Interviewer: The target is a bacterial protein with a thioredoxin-like fold, and the binder is a nanobody, numbered sequentially along its chain.

Target: MSKEVWIIGVDPPCPRCALTRQRVERISKEMSVPLNIRHMIYSDLEAQAFAKSLGKETGTAKHVADKTGIHVDWDHVHAVVANPPSRPEDFDEIDGIARQWSPEMDEAIRHCQQKADSVGILMTPILVVDGQVKHHGSVPSLEQLRSWLV

Starting nanobody: QVQLVESGGGLVQTGDSLRLSCAASGRTSRIVSMGWFRQAPGKERELVAAIESFFEIEYYADFAKGRFTISRDNAKNMLYLRMSSLKPEDTAVYYCAANLKYKPITNREGYGYWGQGTQVTVSS

Predicted structure:
Amino acid sequence: MSKEVWIIGVDPPCPRCALTRQRVERISKEMSVPLNIRHMIYSDLEAQAFAKSLGKETGTAKHVADKTGIHVDWDHVHAVVANPPSRPEDFDEIDGIARQWSPEMDEAIRHCQQKADSVGILMTPILVVDGQVKHHGSVPSLEQLRSWLV
Amino acid sequence: QVQLVESGGGLVQTGDSLRLSCAASGRTSRIVSMGWFRQAPGKERELVAAIESFFEIEYYADFAKGRFTISRDNAKNMLYLRMSSLKPEDTAVYYCAANLKYKPITNREGYGYWGQGTQVTVSS
């Protein structure tokens, strides 16, 4: 039986959601039994219903910041996207807006990721494998993804 | 290549409400942010409100705060500006604009695509 994998993000995809999607799709192509992958939007009724069944809601870093009062320097976040200081570990294998991701992008919103659970938010990108949230709020490494998916 | 078409402008009375719409087409998946700008006769074009795609952050100019609401519907590629408590000072041509560059949403320099504009006139 192939695993059921949901990637819950924003539309159109930001660099974080795009990279997560590409990494999962590539891992699936390497497997003898491909993953059953769904790409969902955090505001879709099905995504919201899933989070609610866990006593949570879906959101972005902005939603976490609003709920916690954490200050995020959004101009800095956008500047990092415009000129990524570091390259992803699989840079040569990623396309499009995903190439604008860097560890610094996730670091700039790390406080939101760290507090998301405390305010009941599954923060995008959200990775769900066979009905279980494996990760949310940052782009997982290839090593992490393989440990959950293979 | 993004095309933007505004609608919903018109003549209204002081205190009225009005909703502007902007239909986006073309390479809309590349849009980083969208915004509404306005230009009154003899004045520079100024930012009214903007919304960005990655986190849905909203910006409002001081004159718009509490009176105007920006929103978008990505399924329909629509941007809206709901204006309430309109004043004669709000009389201007309102433009929809799209930013495809990775620049802050308040930075006009990043907005490379513009609609034709829609006139809003608020009478005393």

Where is the site?

Designer: It spans target loops around Pro12 and Tyr42 and helices bearing Trp74, His78 and Met105. All structures and effects here come from comparing computed complexes, not from measurement. Mutated residues are always the nanobody's, and those they touch are the target's.

Interviewer: Could proline in place of Glu56, with valine in place of Ile105, weaken the interaction?

Designer: Yes, it likely weakens it greatly, and no reliable pose emerges. Glu56 in CDR2 hydrogen-bonds to Tyr42, which proline's side chain cannot do, while Ile105 in CDR3 only grazes His78. The starting design remains our reference, the best so far.

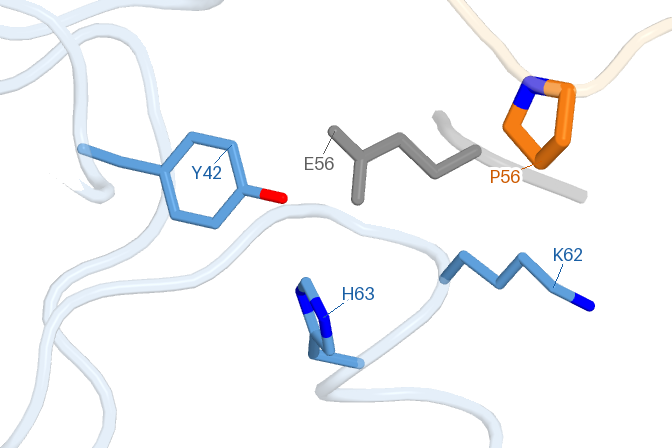
Proline in place of Glu56 near Tyr42, with old side chains gray, new ones orange and target residues blue. Each close-up shows one of several predicted models, with close polar atoms joined by dashes; the text follows the consensus of the predictions, so the two can differ.

Interviewer: Does a variant with asparagine in place of Ser53, methionine in place of Phe54 and serine in place of Lys103 hold on more tightly?

Designer: Seemingly yes, and it becomes the reference. Ser53 rests against Pro12, whereas asparagine hydrogen-bonds to its backbone. Flexible Met54 keeps Cys14 and trades Pro15 and Ile97 for Val81. Ser103 brushes His78 and Ala82, and the nanobody's Tyr102 gains Pro15. No single mutation can take the credit.

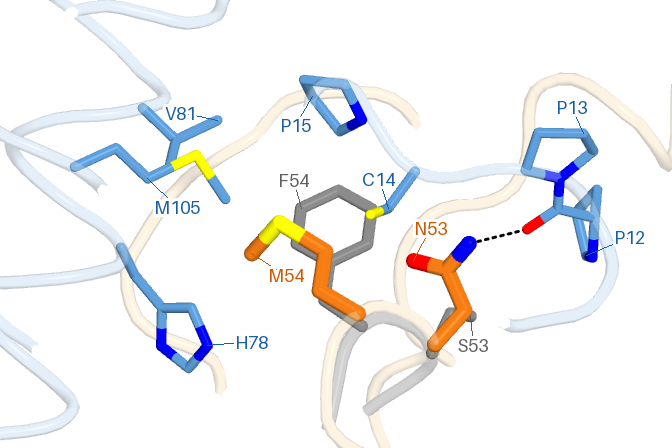
Asparagine in place of Ser53 and methionine in place of Phe54, near target Pro12, Cys14 and Val81.

Interviewer: Should tyrosine in place of Phe55, arginine in place of Tyr102 and glutamate in place of Pro104 enter affinity maturation?

Designer: No; they seem to undermine binding severely, leaving the placement uncertain. Phe55 nestles among Ala61, Trp74, Val77, Met105 and Ile109, a greasy pocket that may not welcome a hydroxyl. Arginine also brings charge to where Tyr102 meets Val81.

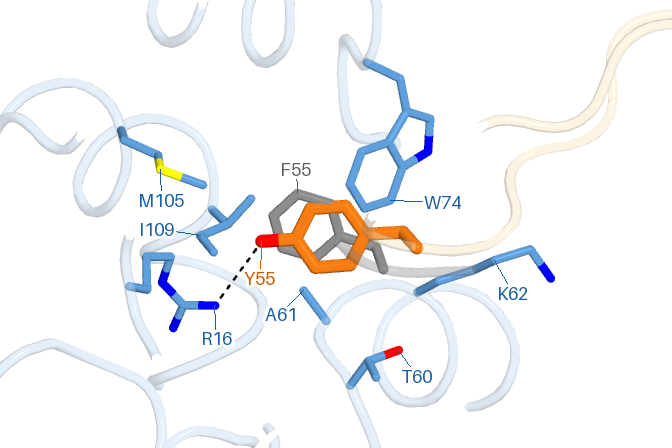
Tyrosine in place of Phe55, near target Trp74, Met105 and Ile109.

Interviewer: Could histidine in place of Phe55, valine in place of Ile57 and lysine in place of Ser103 weaken the interaction?

Designer: Yes, probably by a lot, with no dependable pose. Histidine offers that pocket a smaller, more polar ring, and valine has less bulk to lay against Lys62 and Trp74.

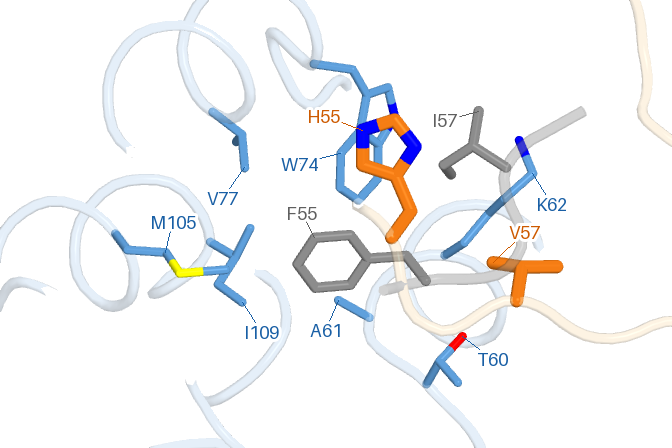
Histidine in place of Phe55 and valine in place of Ile57, near target Lys62 and Trp74.

Interviewer: Is the grip tighter with alanine in place of Ser29, asparagine in place of Met54, tyrosine in place of Glu56 and lysine in place of Pro104?

Designer: Seemingly not; it loosens sharply and the pose becomes doubtful. Ser29 and Pro104 hardly reach the target, so I suspect disruption where Met54 meets Cys14 or Glu56 meets Tyr42.

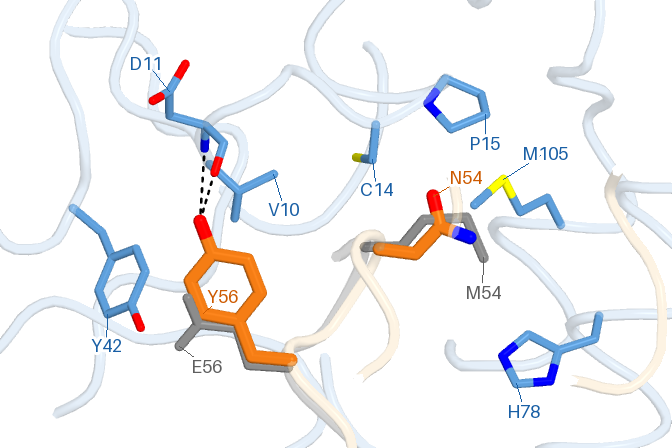
Asparagine in place of Met54 and tyrosine in place of Glu56, near target Cys14 and Tyr42.

Interviewer: Should tryptophan in place of Asn53 and lysine in place of Met54 go forward?

Designer: No; predicted binding falls steeply, without a credible pose. Tryptophan may crowd the Pro12 loop, and lysine puts a charge beside nonpolar Cys14 and Val81.

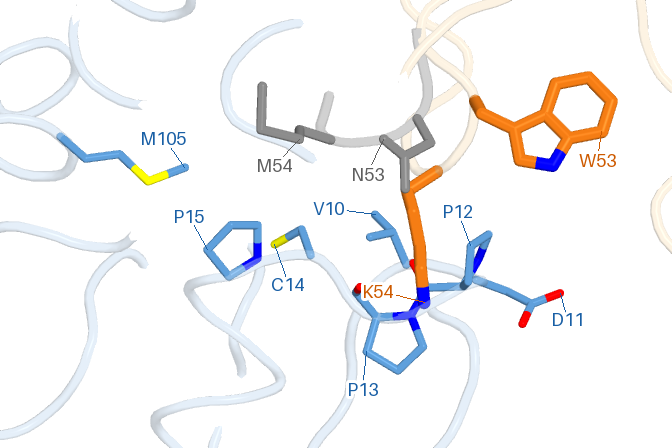
Tryptophan in place of Asn53 and lysine in place of Met54, overlaid on the reference pose near target Pro12 and Cys14.

Interviewer: Could that pair, plus threonine in place of Ser103 and leucine in place of Ile105, weaken the interaction?

Designer: Yes, likely far below the reference, again with no settled pose. These conservative additions near His78 apparently cannot offset the pair.

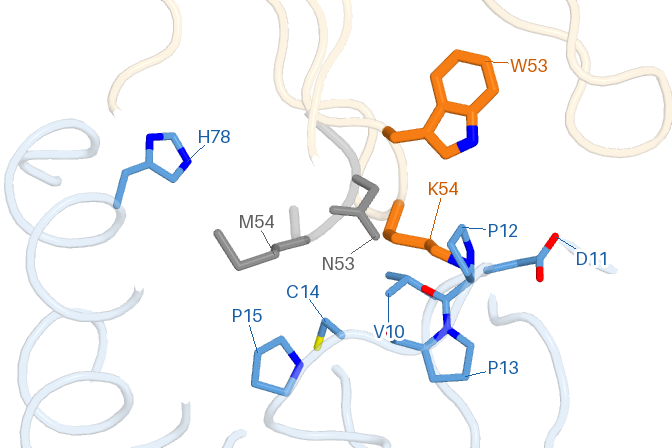
Tryptophan in place of Asn53 and lysine in place of Met54, overlaid on the reference pose near target Pro12, Cys14 and His78.

Interviewer: Does it hold tighter with threonine in place of Phe55, glutamine in place of Glu56, valine in place of Tyr102 and tyrosine in place of Ser103?

Designer: Seemingly not; its grip loosens drastically and its position is unclear. Two rings give way to small branched side chains, probably underfilling the Trp74 pocket and the Val81 surface.

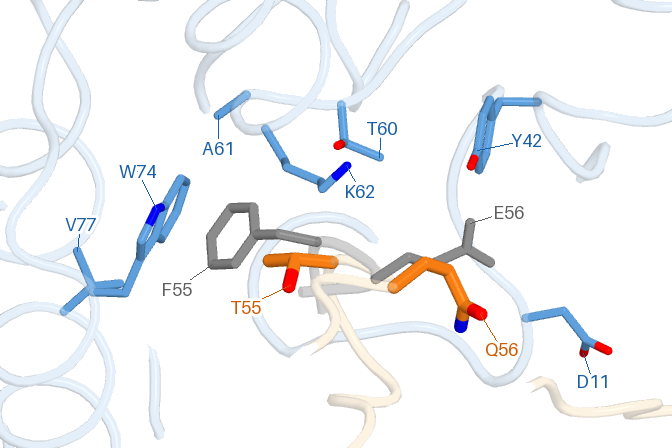
Threonine in place of Phe55 and glutamine in place of Glu56, overlaid on the reference pose near target Tyr42 and Trp74.

Interviewer: Should we mature a variant with tyrosine in place of Asn53, leucine in place of both Phe55 and Ile57, and phenylalanine in place of Tyr102?

Designer: No; it seems to damage binding badly, and yields no trustworthy pose. Leucine is greasy but lacks Phe55's flat face, and tyrosine is bulky beside Pro12. The lost hydroxyl at 102 cannot be judged separately.

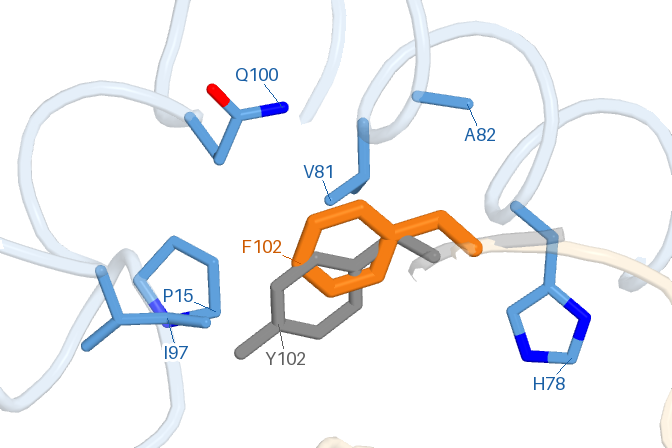
Phenylalanine in place of Tyr102, near target Val81, Ala82 and Gln100.

Interviewer: Could leucine in place of Met54 and glutamine in place of Tyr102 weaken the interaction?

Designer: Yes, likely severely, leaving no convincing pose. Both original residues touch Val81, and branched leucine and ringless glutamine may fit there less well.

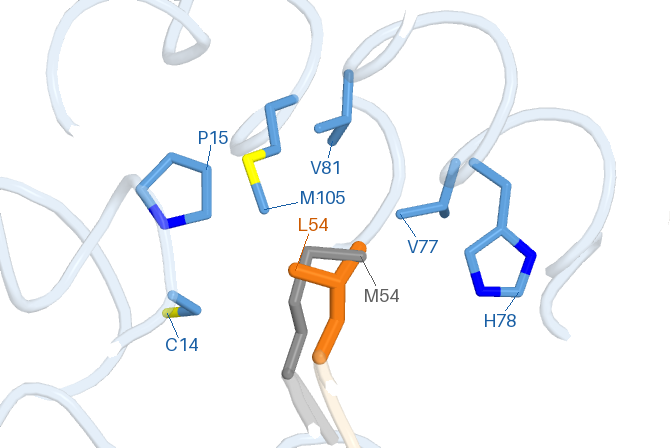
Leucine in place of Met54, near target Cys14 and Val81.

Interviewer: Does lysine in place of Glu52, with valine in place of Ile57, tighten the hold?

Designer: Seemingly not; it slackens greatly, with an unresolved pose. Glu52 hydrogen-bonds to His78, and lysine reverses its charge, while valine trims the contact surface facing Trp74.

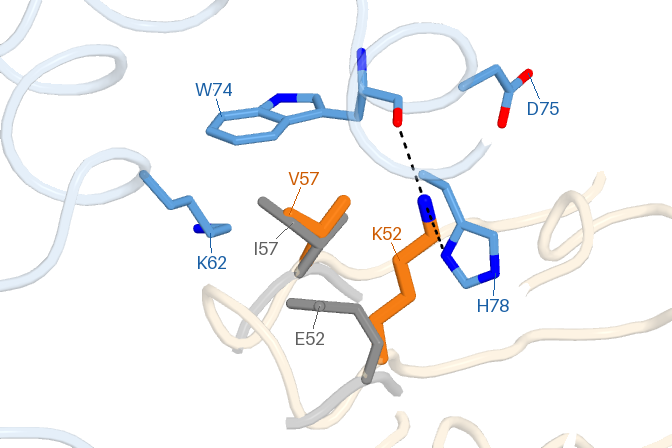
Lysine in place of Glu52 and valine in place of Ile57, near target Trp74 and His78.

Interviewer: Should asparagine in place of Glu52, leucine in place of Phe55, tyrosine in place of Ser103 and alanine in place of Ile105 advance?

Designer: No; expected binding drops heavily and no firm pose appears. Shortening residues 52 and 105 may uncover His78, and the pocket again loses its ring.

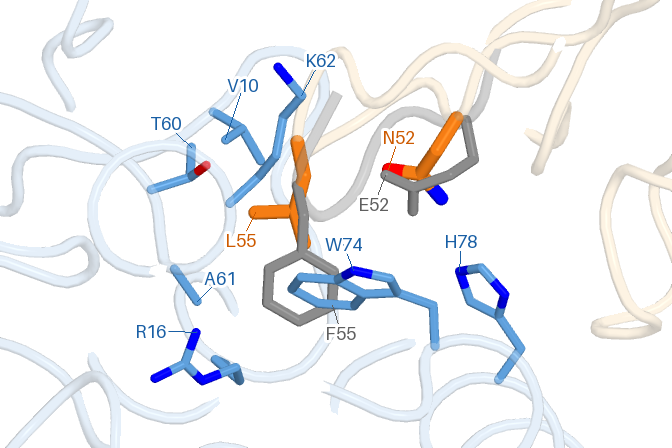
Asparagine in place of Glu52 and leucine in place of Phe55, overlaid on the reference pose near target Trp74 and His78.

Interviewer: Could aspartate in place of Asn53, asparagine in place of Met54, isoleucine in place of Phe55 and leucine in place of Tyr102 weaken the interaction?

Designer: Yes, very substantially in the prediction, which finds no secure pose. Aspartate lacks asparagine's hydrogen-bond donor for Pro12's backbone, and three packing residues shrink together.

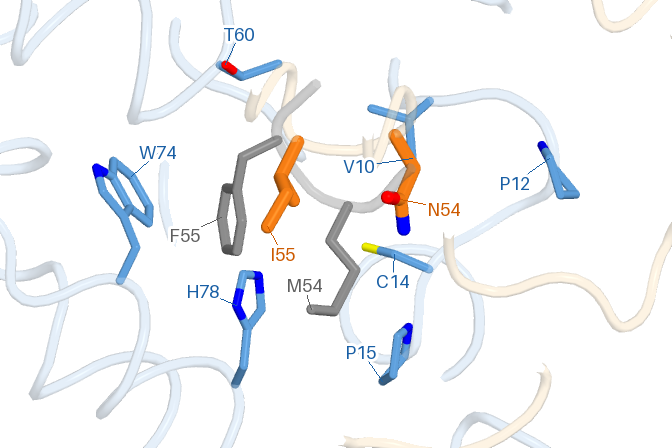
Asparagine in place of Met54 and isoleucine in place of Phe55, overlaid on the reference pose near target Cys14 and Trp74.

Interviewer: Is the hold tighter with glycine in place of Asn53, tyrosine in place of Phe55, glutamine in place of Tyr102 and threonine in place of Ser103?

Designer: Seemingly not; it is far looser, with no reliable placement. Glycine has no side chain to offer Pro12, and the mutations at 55 and 102 repeat earlier suspects.

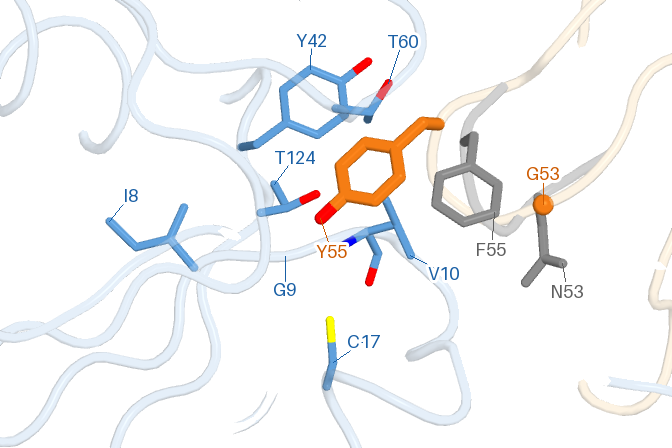
Glycine in place of Asn53 and tyrosine in place of Phe55, overlaid on the reference pose near target Val10, Tyr42 and Thr60.

Interviewer: Should phenylalanine in place of Val32, aspartate in place of Glu56, and leucine in place of both Ile57 and Ile105 enter maturation?

Designer: Yes; together they seem to boost binding, making this the reference. Phe32 in CDR1 reaches His78, which valine does not steadily touch, though Leu105 now only skims it. Asp56 keeps the Tyr42 hydrogen bond, and Leu57 keeps Lys62 and Trp74. The nanobody's Arg72 gains a hydrogen bond to Asp11's backbone, while Tyr102 loses Pro15.

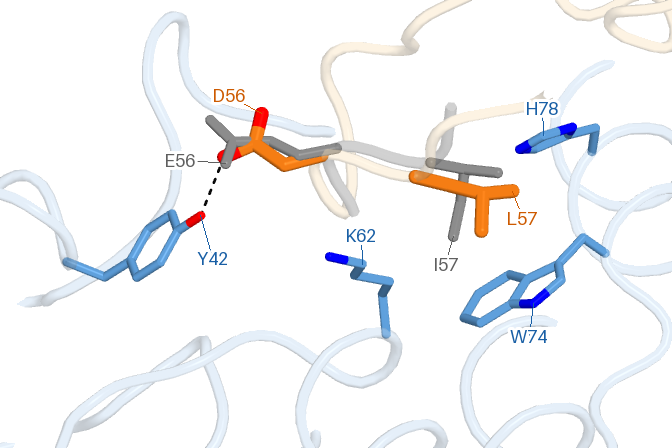
Aspartate in place of Glu56 and leucine in place of Ile57, near target Tyr42, Lys62 and Trp74.

Interviewer: Could threonine in place of Ser29, proline in place of Asn53, lysine in place of Tyr102 and phenylalanine in place of Pro104 weaken the interaction?

Designer: Yes, it likely weakens it. Residues 29 and 53 ease away from Pro12, and Lys102 exchanges Val81, Ala82 and Gln100 for Ile97. Phe104 adds His78 and Ala79 to its Asp75 contact, but Phe32 loses His78. The losses apparently outweigh the gains.

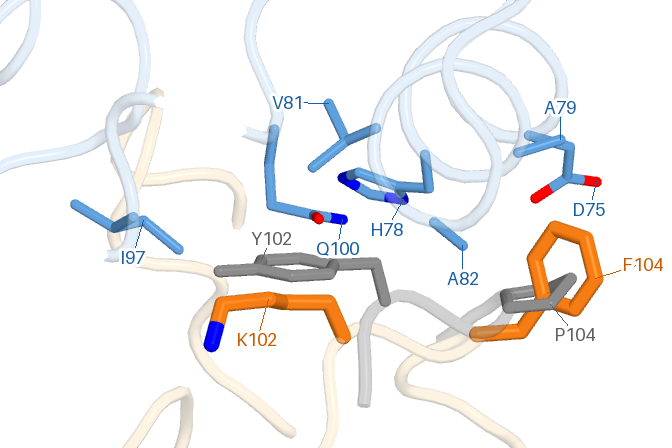
Lysine in place of Tyr102 and phenylalanine in place of Pro104, near target His78, Val81 and Ile97.

Interviewer: Does tyrosine in place of Leu57, with isoleucine in place of Arg108, tighten the grip?

Designer: Seemingly yes, so this is the new reference. Tyr57 has the same partners, Lys62 and Trp74, and residue 108 has no lasting contact before or after. A broad ring may cover those partners better, but the contacts alone don't explain the gain.

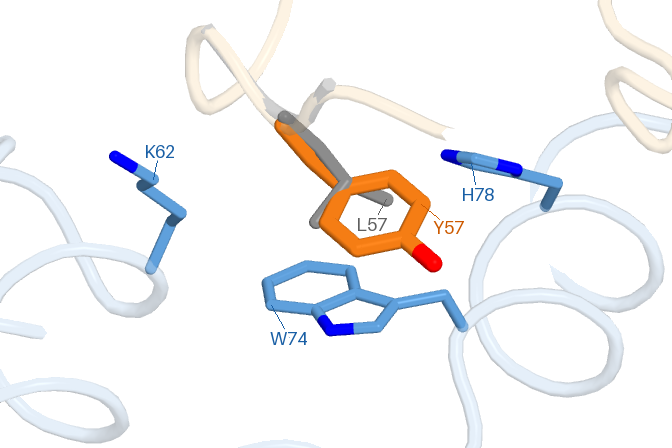
Tyrosine in place of Leu57, near target Lys62 and Trp74.

Interviewer: Should valine in place of Met54 and alanine in place of Tyr102 go forward?

Designer: No; they seem to undermine binding greatly. Val54 keeps Cys14 and gains Met105 but loses Pro15 and Val81, and Ala102 no longer reaches Gln100. Both are probably too short.

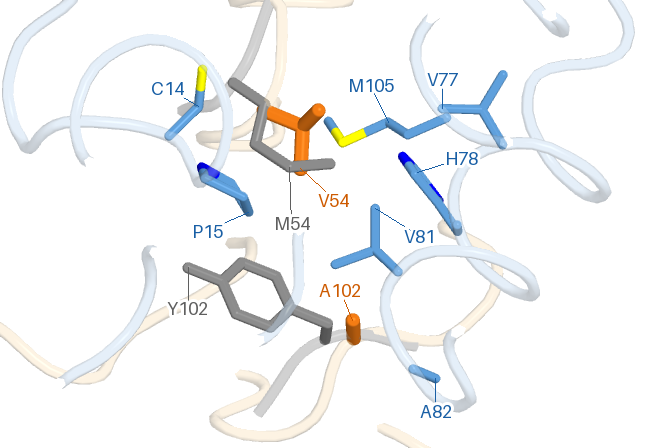
Valine in place of Met54 and alanine in place of Tyr102, near target Cys14, Pro15 and Val81.

Interviewer: Which design comes out best?

Designer: The one from the step introducing Tyr57 and Ile108, which also carries Phe32, Asn53, Met54, Asp56, Ser103 and Leu105. Its interface is modelled with confidence, and it is predicted to bind far better than the start.

Final nanobody: QVQLVESGGGLVQTGDSLRLSCAASGRTSRIFSMGWFRQAPGKERELVAAIENMFDYEYYADFAKGRFTISRDNAKNMLYLRMSSLKPEDTAVYYCAANLKYSPLTNIEGYGYWGQGTQVTVSS

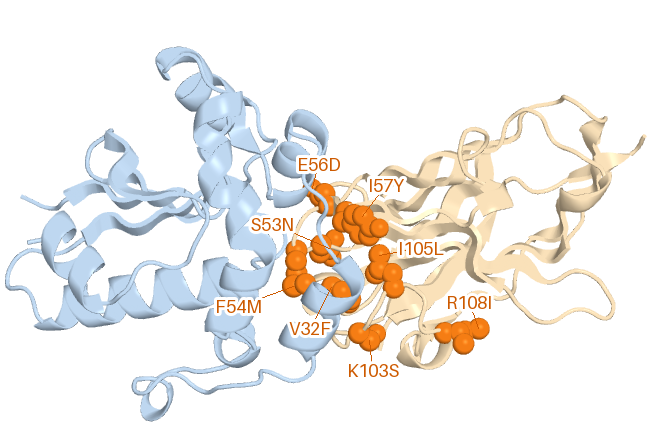
The final complex, with the target pale blue, the nanobody pale orange and mutated side chains as orange spheres.

Interviewer: What does this target want from a binder?

Designer: The predictions favor a CDR2-centered interface, with Phe55 filling the target's Trp74 pocket and bonding through its backbone to Thr60. Around it, they favor compact Asn53 by Pro12, flexible, nonpolar Met54 over Cys14 and Val81, an acid at 56 for Tyr42, and a large side chain at 57 against Lys62 and Trp74. Glu52, Phe32 and Leu105 flank His78, while Tyr102 covers Val81, Ala82 and Gln100.

They disfavor replacing Glu52, Phe55 or Tyr102, putting large rings at 53, and making 54 polar or short. Because mutations always come in groups, each individual preference remains an inference.